Biochemist: The target is a DUF4160 domain-containing protein from Senegalimassilia: MGMTPIYFREGGLAFGWFSNESGEPAHVHVFKGKDRSTSAKFWLNEDGPELAHNKARLSDRELRIAYAHINANRYRLMARWLSQFGA

The starting nanobody, numbered sequentially, is: QVQLQESGGGLVQAGGSLRLSCVASGRTLSSSYNVWFRQAPGKERKFVAAIIYGRTILAESVKGRFTISRDNAKNTVHLQMNSLKPEDTAVYYCHSYDSRTLRSYWGKGTQVTVSS

Structural biologist: Every structure and every effect on binding here is a computational prediction, not a measurement.

Biochemist: What does the nanobody mutant I57→L/Y97→L/S104→E do?

Structural biologist: Position 57 is in CDR2, the others in CDR3. Their partners are unknown, because the starting design, our reference, cannot be placed reliably on the target. Predicted binding is reduced, and the mutant's placement is also uncertain.

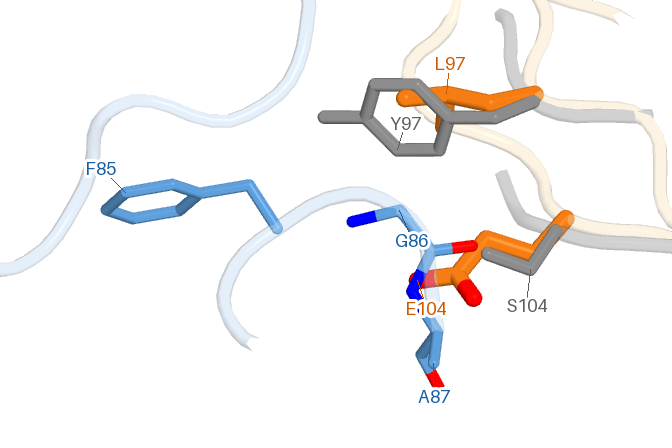
Y97→L/S104→E near target F85, G86 and A87, with the old binder overlaid on the new pose; close-ups show old side chains gray, new ones orange and target residues blue. In every panel, a dashed line is a polar contact in that particular model; the text goes by what most predictions agree on, which may be fewer bonds.

Biochemist: And R55→K/I57→N/Y97→D?

Structural biologist: R55 is also in CDR2, again without known partners. The modelled interface deteriorates, with no trustworthy contacts to explain why.

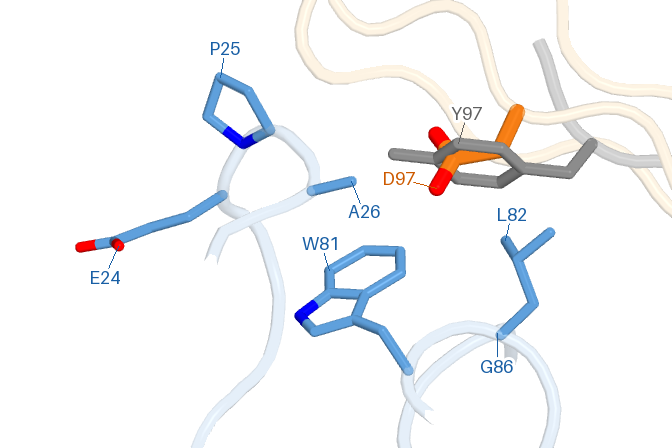
Y97→D with target E24, P25, A26, W81, L82 and G86.

Biochemist: What about Y97→V alone?

Structural biologist: Trading this aromatic ring for a small branched group is predicted to be deleterious. Size or the hydroxyl may matter, but the docking remains unresolved.

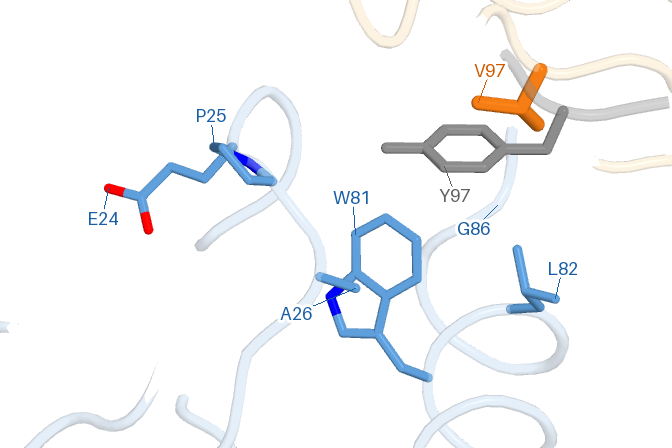
Y97→V beside target E24, P25, A26, W81, L82 and G86.

Biochemist: How does Y33→F/R55→S/Y97→R fare?

Structural biologist: This takes the hydroxyl off Y33 in CDR1 and moves a positive charge from CDR2 to CDR3. Predicted binding is reduced. Every mutant replacing Y97 has lost ground so far, though only valine isolates that position.

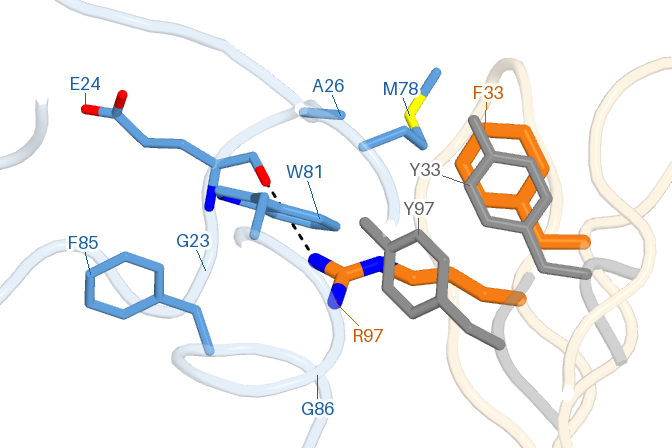
Y33→F/Y97→R with target E24, A26, M78, W81 and F85.

Biochemist: Suppose we take just I57→Y?

Structural biologist: An aliphatic side chain becomes a larger aromatic one, and the modelled interface deteriorates. Neither residue has dependable contacts to compare.

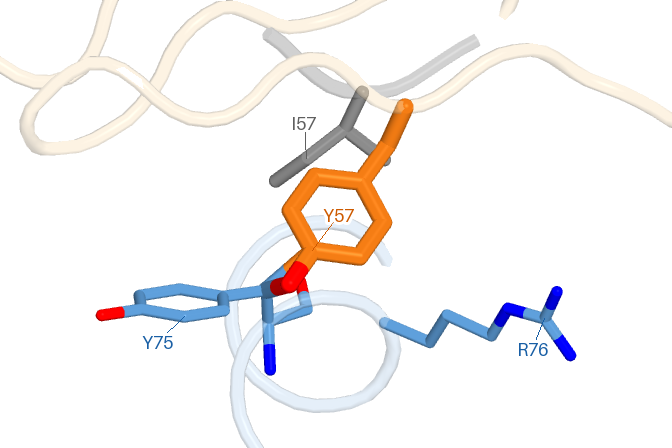
I57→Y next to target Y75 and R76.

Biochemist: And within Y33→Q/Y53→F/I57→Y?

Structural biologist: Here CDR1 also loses a ring, and Y53 in CDR2 loses its hydroxyl. Predicted binding is essentially unchanged. The added mutations may offset I57→Y, although the binding mode is still undefined.

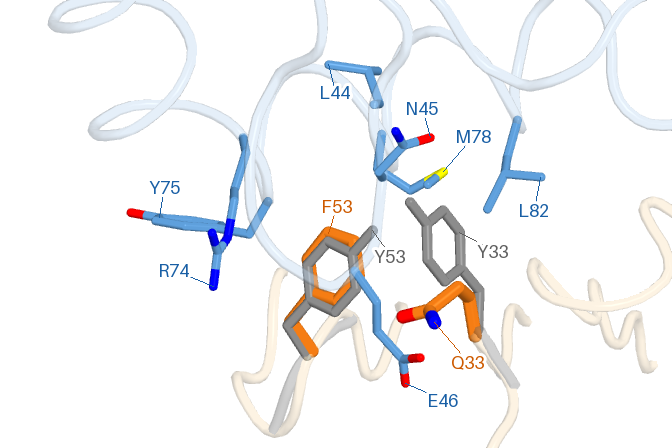
Y33→Q/Y53→F near target L44, R74, Y75, M78 and L82, with the old binder overlaid on the new pose.

Biochemist: What happens with I52→F/Y53→N/R55→M?

Structural biologist: All three lie in CDR2, which gains a ring at 52 and loses one at 53. The combination is predicted to be deleterious, for no identifiable structural reason.

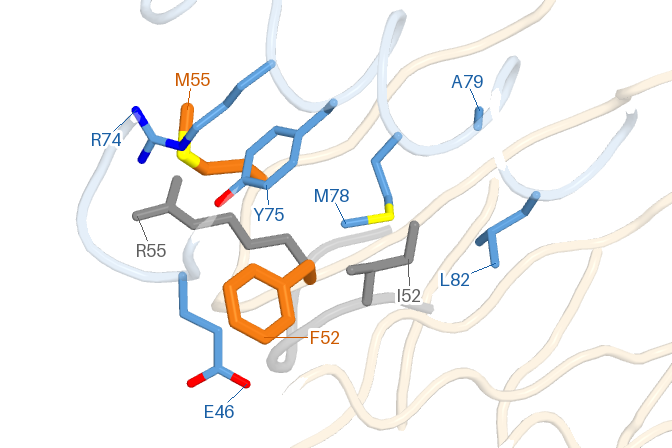
I52→F/R55→M with target E46, R74, Y75, M78, A79 and L82.

Biochemist: How about I57→Q?

Structural biologist: With a neutral amide replacing the hydrophobic isoleucine, predicted binding is reduced. The nanobody still finds no convincing position.

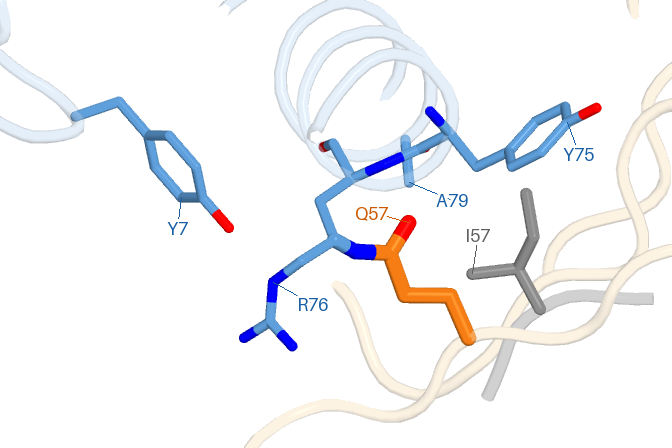
I57→Q among target Y7, Y75, R76 and A79.

Biochemist: And R55→L by itself?

Structural biologist: Leucine is shorter and uncharged, and the modelled interface deteriorates. Arginine's reach or charge could be useful, but no reliable contacts confirm that.

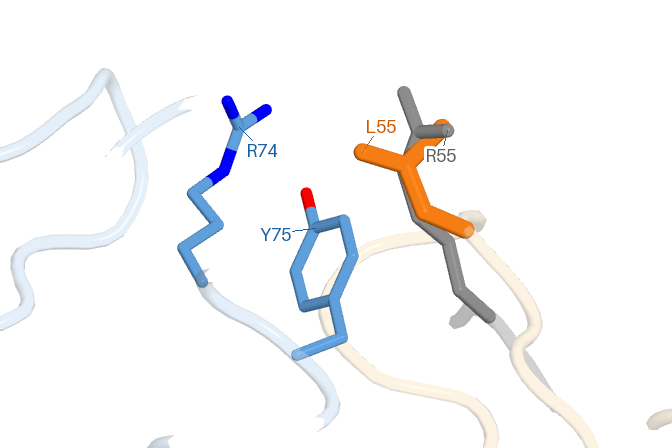
R55→L beside target R74 and Y75.

Biochemist: What does I57→E give?

Structural biologist: Putting a negative charge in isoleucine's place is predicted to be neutral. Glutamate seems better tolerated than the similarly sized glutamine, though the placement stays uncertain. The starting design remains the reference.

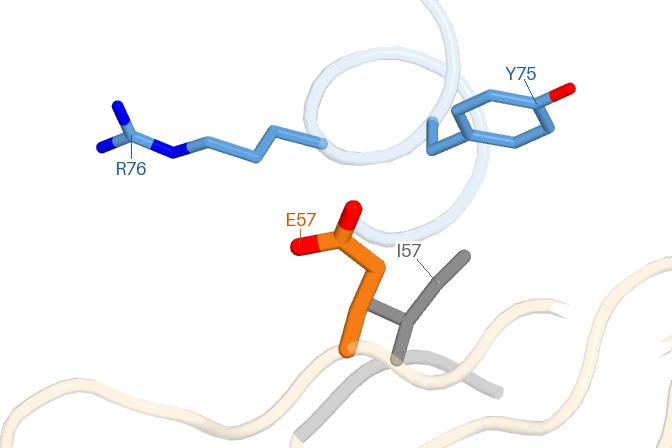
I57→E near target Y75 and R76.

Biochemist: What about Y53→W?

Structural biologist: This enlarges a CDR2 aromatic with no assignable partners. Predicted binding is improved, and the mutant becomes the reference. The nanobody now has a defined position, with W53 lying against the target's loop residues L44, N45 and E46 and helical residues R74, Y75 and M78. The broad indole probably bridges loop and helix more fully than tyrosine can.

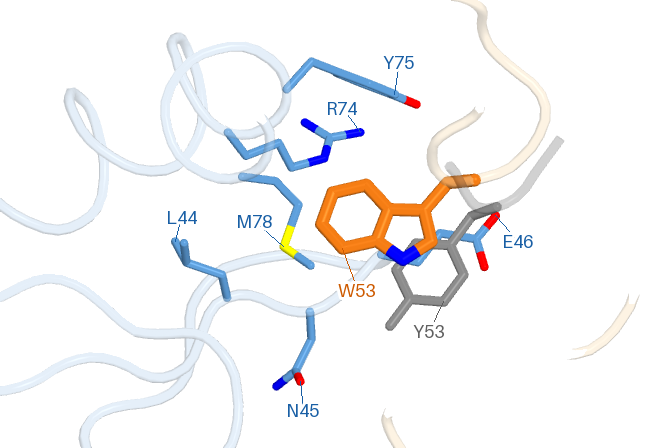
Y53→W with target L44, N45, E46, R74, Y75 and M78.

Biochemist: On that background, what does H95→T/Y97→F/S104→T do?

Structural biologist: In CDR3, H95 and S104 both hydrogen-bond to the backbone of target G86, and S104 touches target A87. Y97 bonds to the backbone of target E24 and rests against its W81, L82 and G86. Predicted binding is about unchanged, so the reference stays. T95 has no consistent contact, and F97 loses the hydrogen bond but still meets W81 and L82. T104 preserves the bond to G86. The retained ring packing may matter more than the lost bonds.

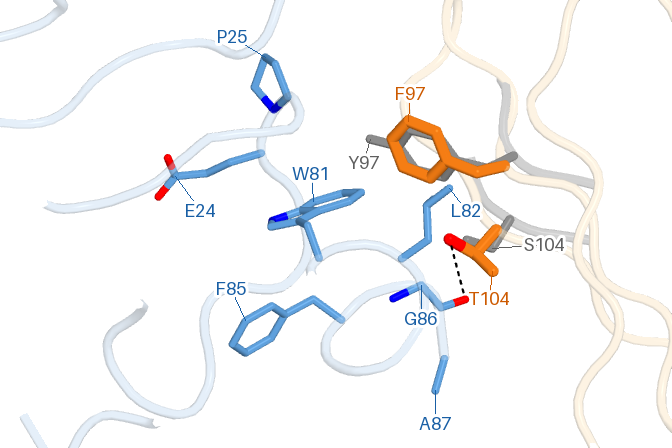
Y97→F/S104→T with target E24, W81, L82, G86 and A87.

Biochemist: And R55→Y?

Structural biologist: R55 leans on target Y75. The modelled interface deteriorates. Tyrosine touches the same residue, and the nanobody's F37 and I57 gain contacts with target L82 and A79, respectively, but S104 loses its hydrogen bond to target G86. A slight shift of the nanobody may be responsible, or arginine may simply suit that aromatic neighbor better.

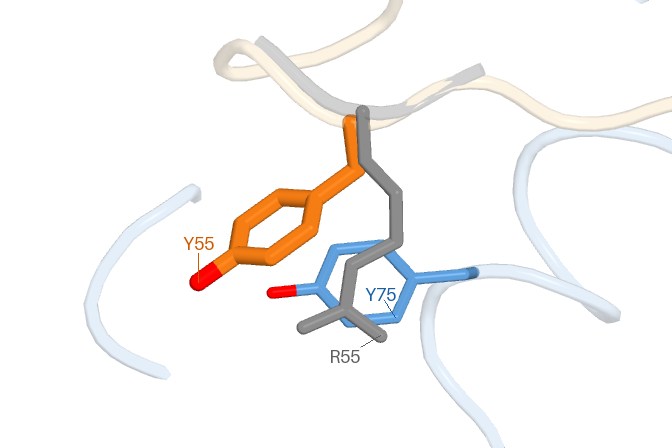
R55→Y beside target Y75.

Biochemist: How does Y33→L/W53→G/L102→Y turn out?

Structural biologist: Y33 covers target M78 and L82, W53 spans the loop and helix, and L102 in CDR3 touches target G23, E24 and P25. Predicted binding is sharply reduced, and the defined docking disappears. Removing the indole is the obvious suspect, since glycine has no side chain to replace it, but three things change together.

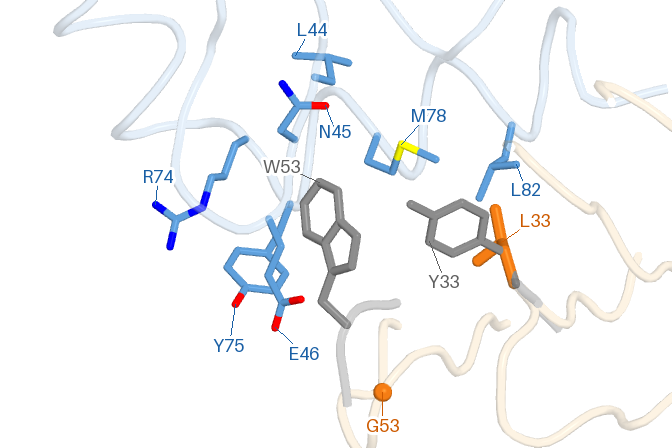
Y33→L/W53→G with target L44, E46, R74, Y75, M78 and L82, the mutant overlaid on the earlier pose.

Biochemist: Then what about L102→Y alone?

Structural biologist: Replacing that leucine against the target loop is predicted to be neutral, and it is not kept. Tyrosine meets the same G23, E24 and P25, suggesting room for different side chains. So this mutation alone does not explain the previous result.

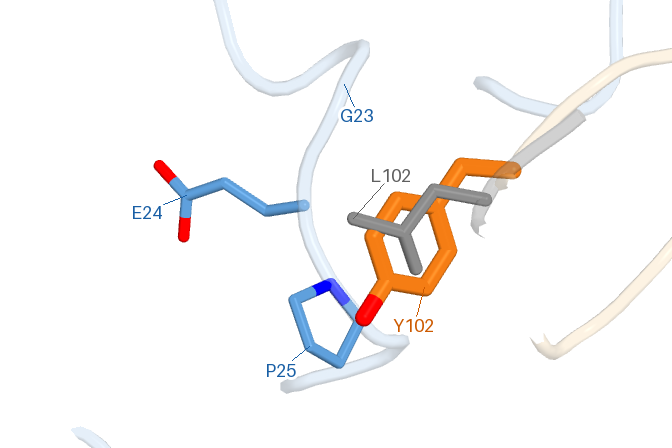
L102→Y against target G23, E24 and P25.

Biochemist: What does W53→H/H95→S/L102→I do?

Structural biologist: It alters the bridging tryptophan, the histidine bonded to target G86, and the leucine by target P25. The modelled interface deteriorates, and the nanobody's placement becomes unreliable again. Positions 95 and 102 have tolerated other mutations, so I suspect histidine is too small to stand in for W53.

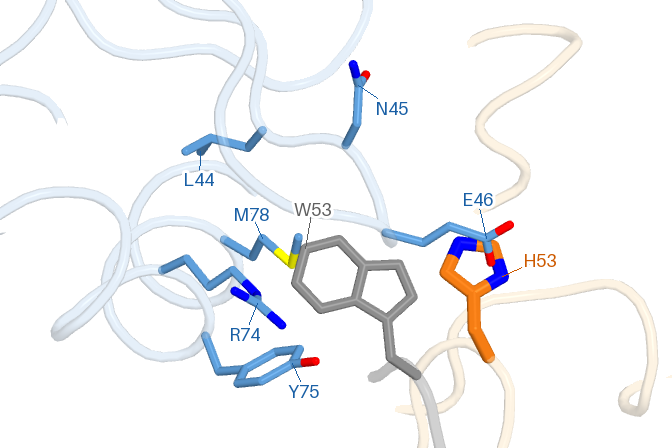
W53→H with target L44, N45, E46, R74, Y75 and M78.

Biochemist: And Y33→I?

Structural biologist: Y33 sits on M78 and L82 of the target helix. Predicted binding is greatly improved, making this the new reference. I33 touches only M78. The nanobody's Y97 now reaches M78 too, while its I52 leaves L82. The smaller side chain may let CDR3 settle against the helix, though those contacts hardly explain so large a gain. Leucine here came only alongside W53→G, so we cannot tell whether it would serve.

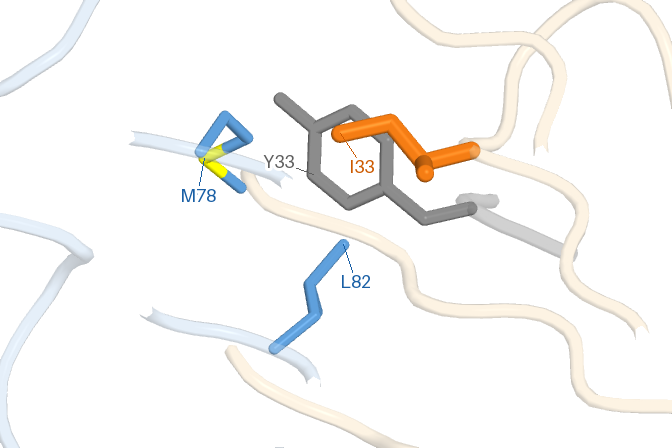
Y33→I beside target M78 and L82.

Biochemist: What about V35→F/R55→L/L102→W?

Structural biologist: V35 in CDR1 just grazes target L82, R55 contacts target Y75, and L102 lies on target E24 and P25. The mutant is predicted to be strongly deleterious. Yet F35 meets target A79 and L82, L55 keeps Y75, and W102 adds G23. Extra contact evidently need not mean better fit. F35 might crowd the helix, and R55→L was unfavorable in the starting design, but the cause is not isolated.

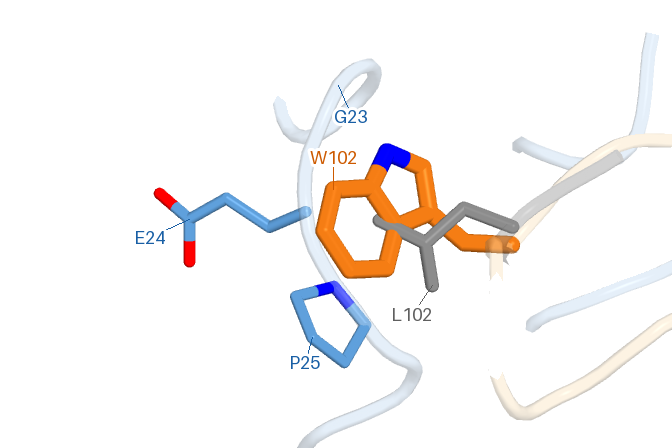
L102→W with target G23, E24 and P25.

Biochemist: And I57→E/L102→D/S104→H?

Structural biologist: I57 touches target Y75, L102 still rests on target E24 and P25, and S104 now only brushes target G86 and A87. The modelled interface improves, and all three mutations are kept. On the target, E57 reaches Y75, R76 and A79, D102 retains only P25, and H104 meets W81. The nanobody's framework residues F37 and F47 gain target A87 and S83, respectively, and Y97 hydrogen-bonds to the backbone of target A26. Glutamate may complement the positive R76, and histidine may suit the W81 ring. But I57→E alone was neutral in the starting design, and no single mutation can take the credit.

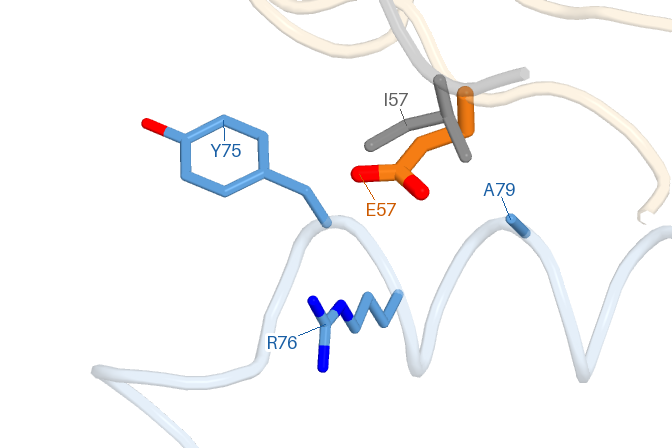
I57→E with target Y75, R76 and A79.

Biochemist: Which design comes out best overall?

Structural biologist: That last one, carrying Y33→I/Y53→W/I57→E/L102→D/S104→H. Its predicted binding is greatly improved over the start, although confidence in the interface is only moderate.

Its sequence is: QVQLQESGGGLVQAGGSLRLSCVASGRTLSSSINVWFRQAPGKERKFVAAIIWGRTELAESVKGRFTISRDNAKNTVHLQMNSLKPEDTAVYYCHSYDSRTDRHYWGKGTQVTVSS

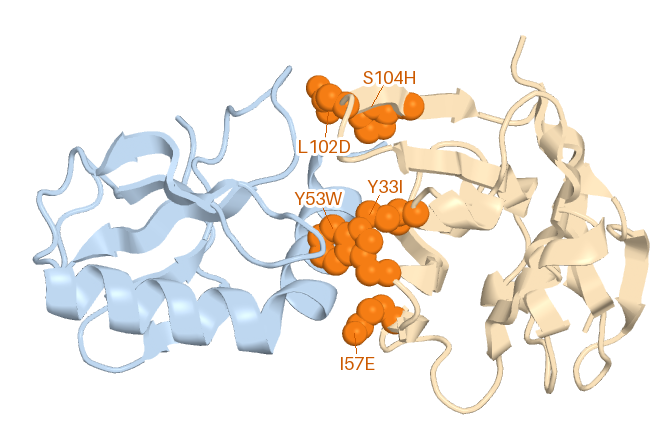
The whole final complex, with the target pale blue, the binder pale orange and side chains differing from the start as orange spheres.

Biochemist: So what does this target want from a binder?

Structural biologist: The predictions favor covering its helical surface from R74 to S83 while reaching the neighboring loops. The clearest preferences, each supported by a single mutation, are a large aromatic, tryptophan, at nanobody position 53, between target L44–E46 and the helix, and a compact hydrophobic isoleucine at 33, against target M78.

Around these, the models favor keeping the nanobody's I52 on the helix, R55 against target Y75, and an aromatic at 97 against target M78, W81 and L82. Framework residues F37, R45 and W106 surround target A87, with F47 on the helix. Glutamate at 57, aspartate at 102 and histidine at 104 are favored as a set, and position 102 appears permissive.

The predictions argue against shrinking W53, putting leucine or tyrosine at 55, or using small or charged residues at 97, though that last evidence comes from uncertain placements. Added bulk at 35 is also suspect, but appears only in combination with other mutations.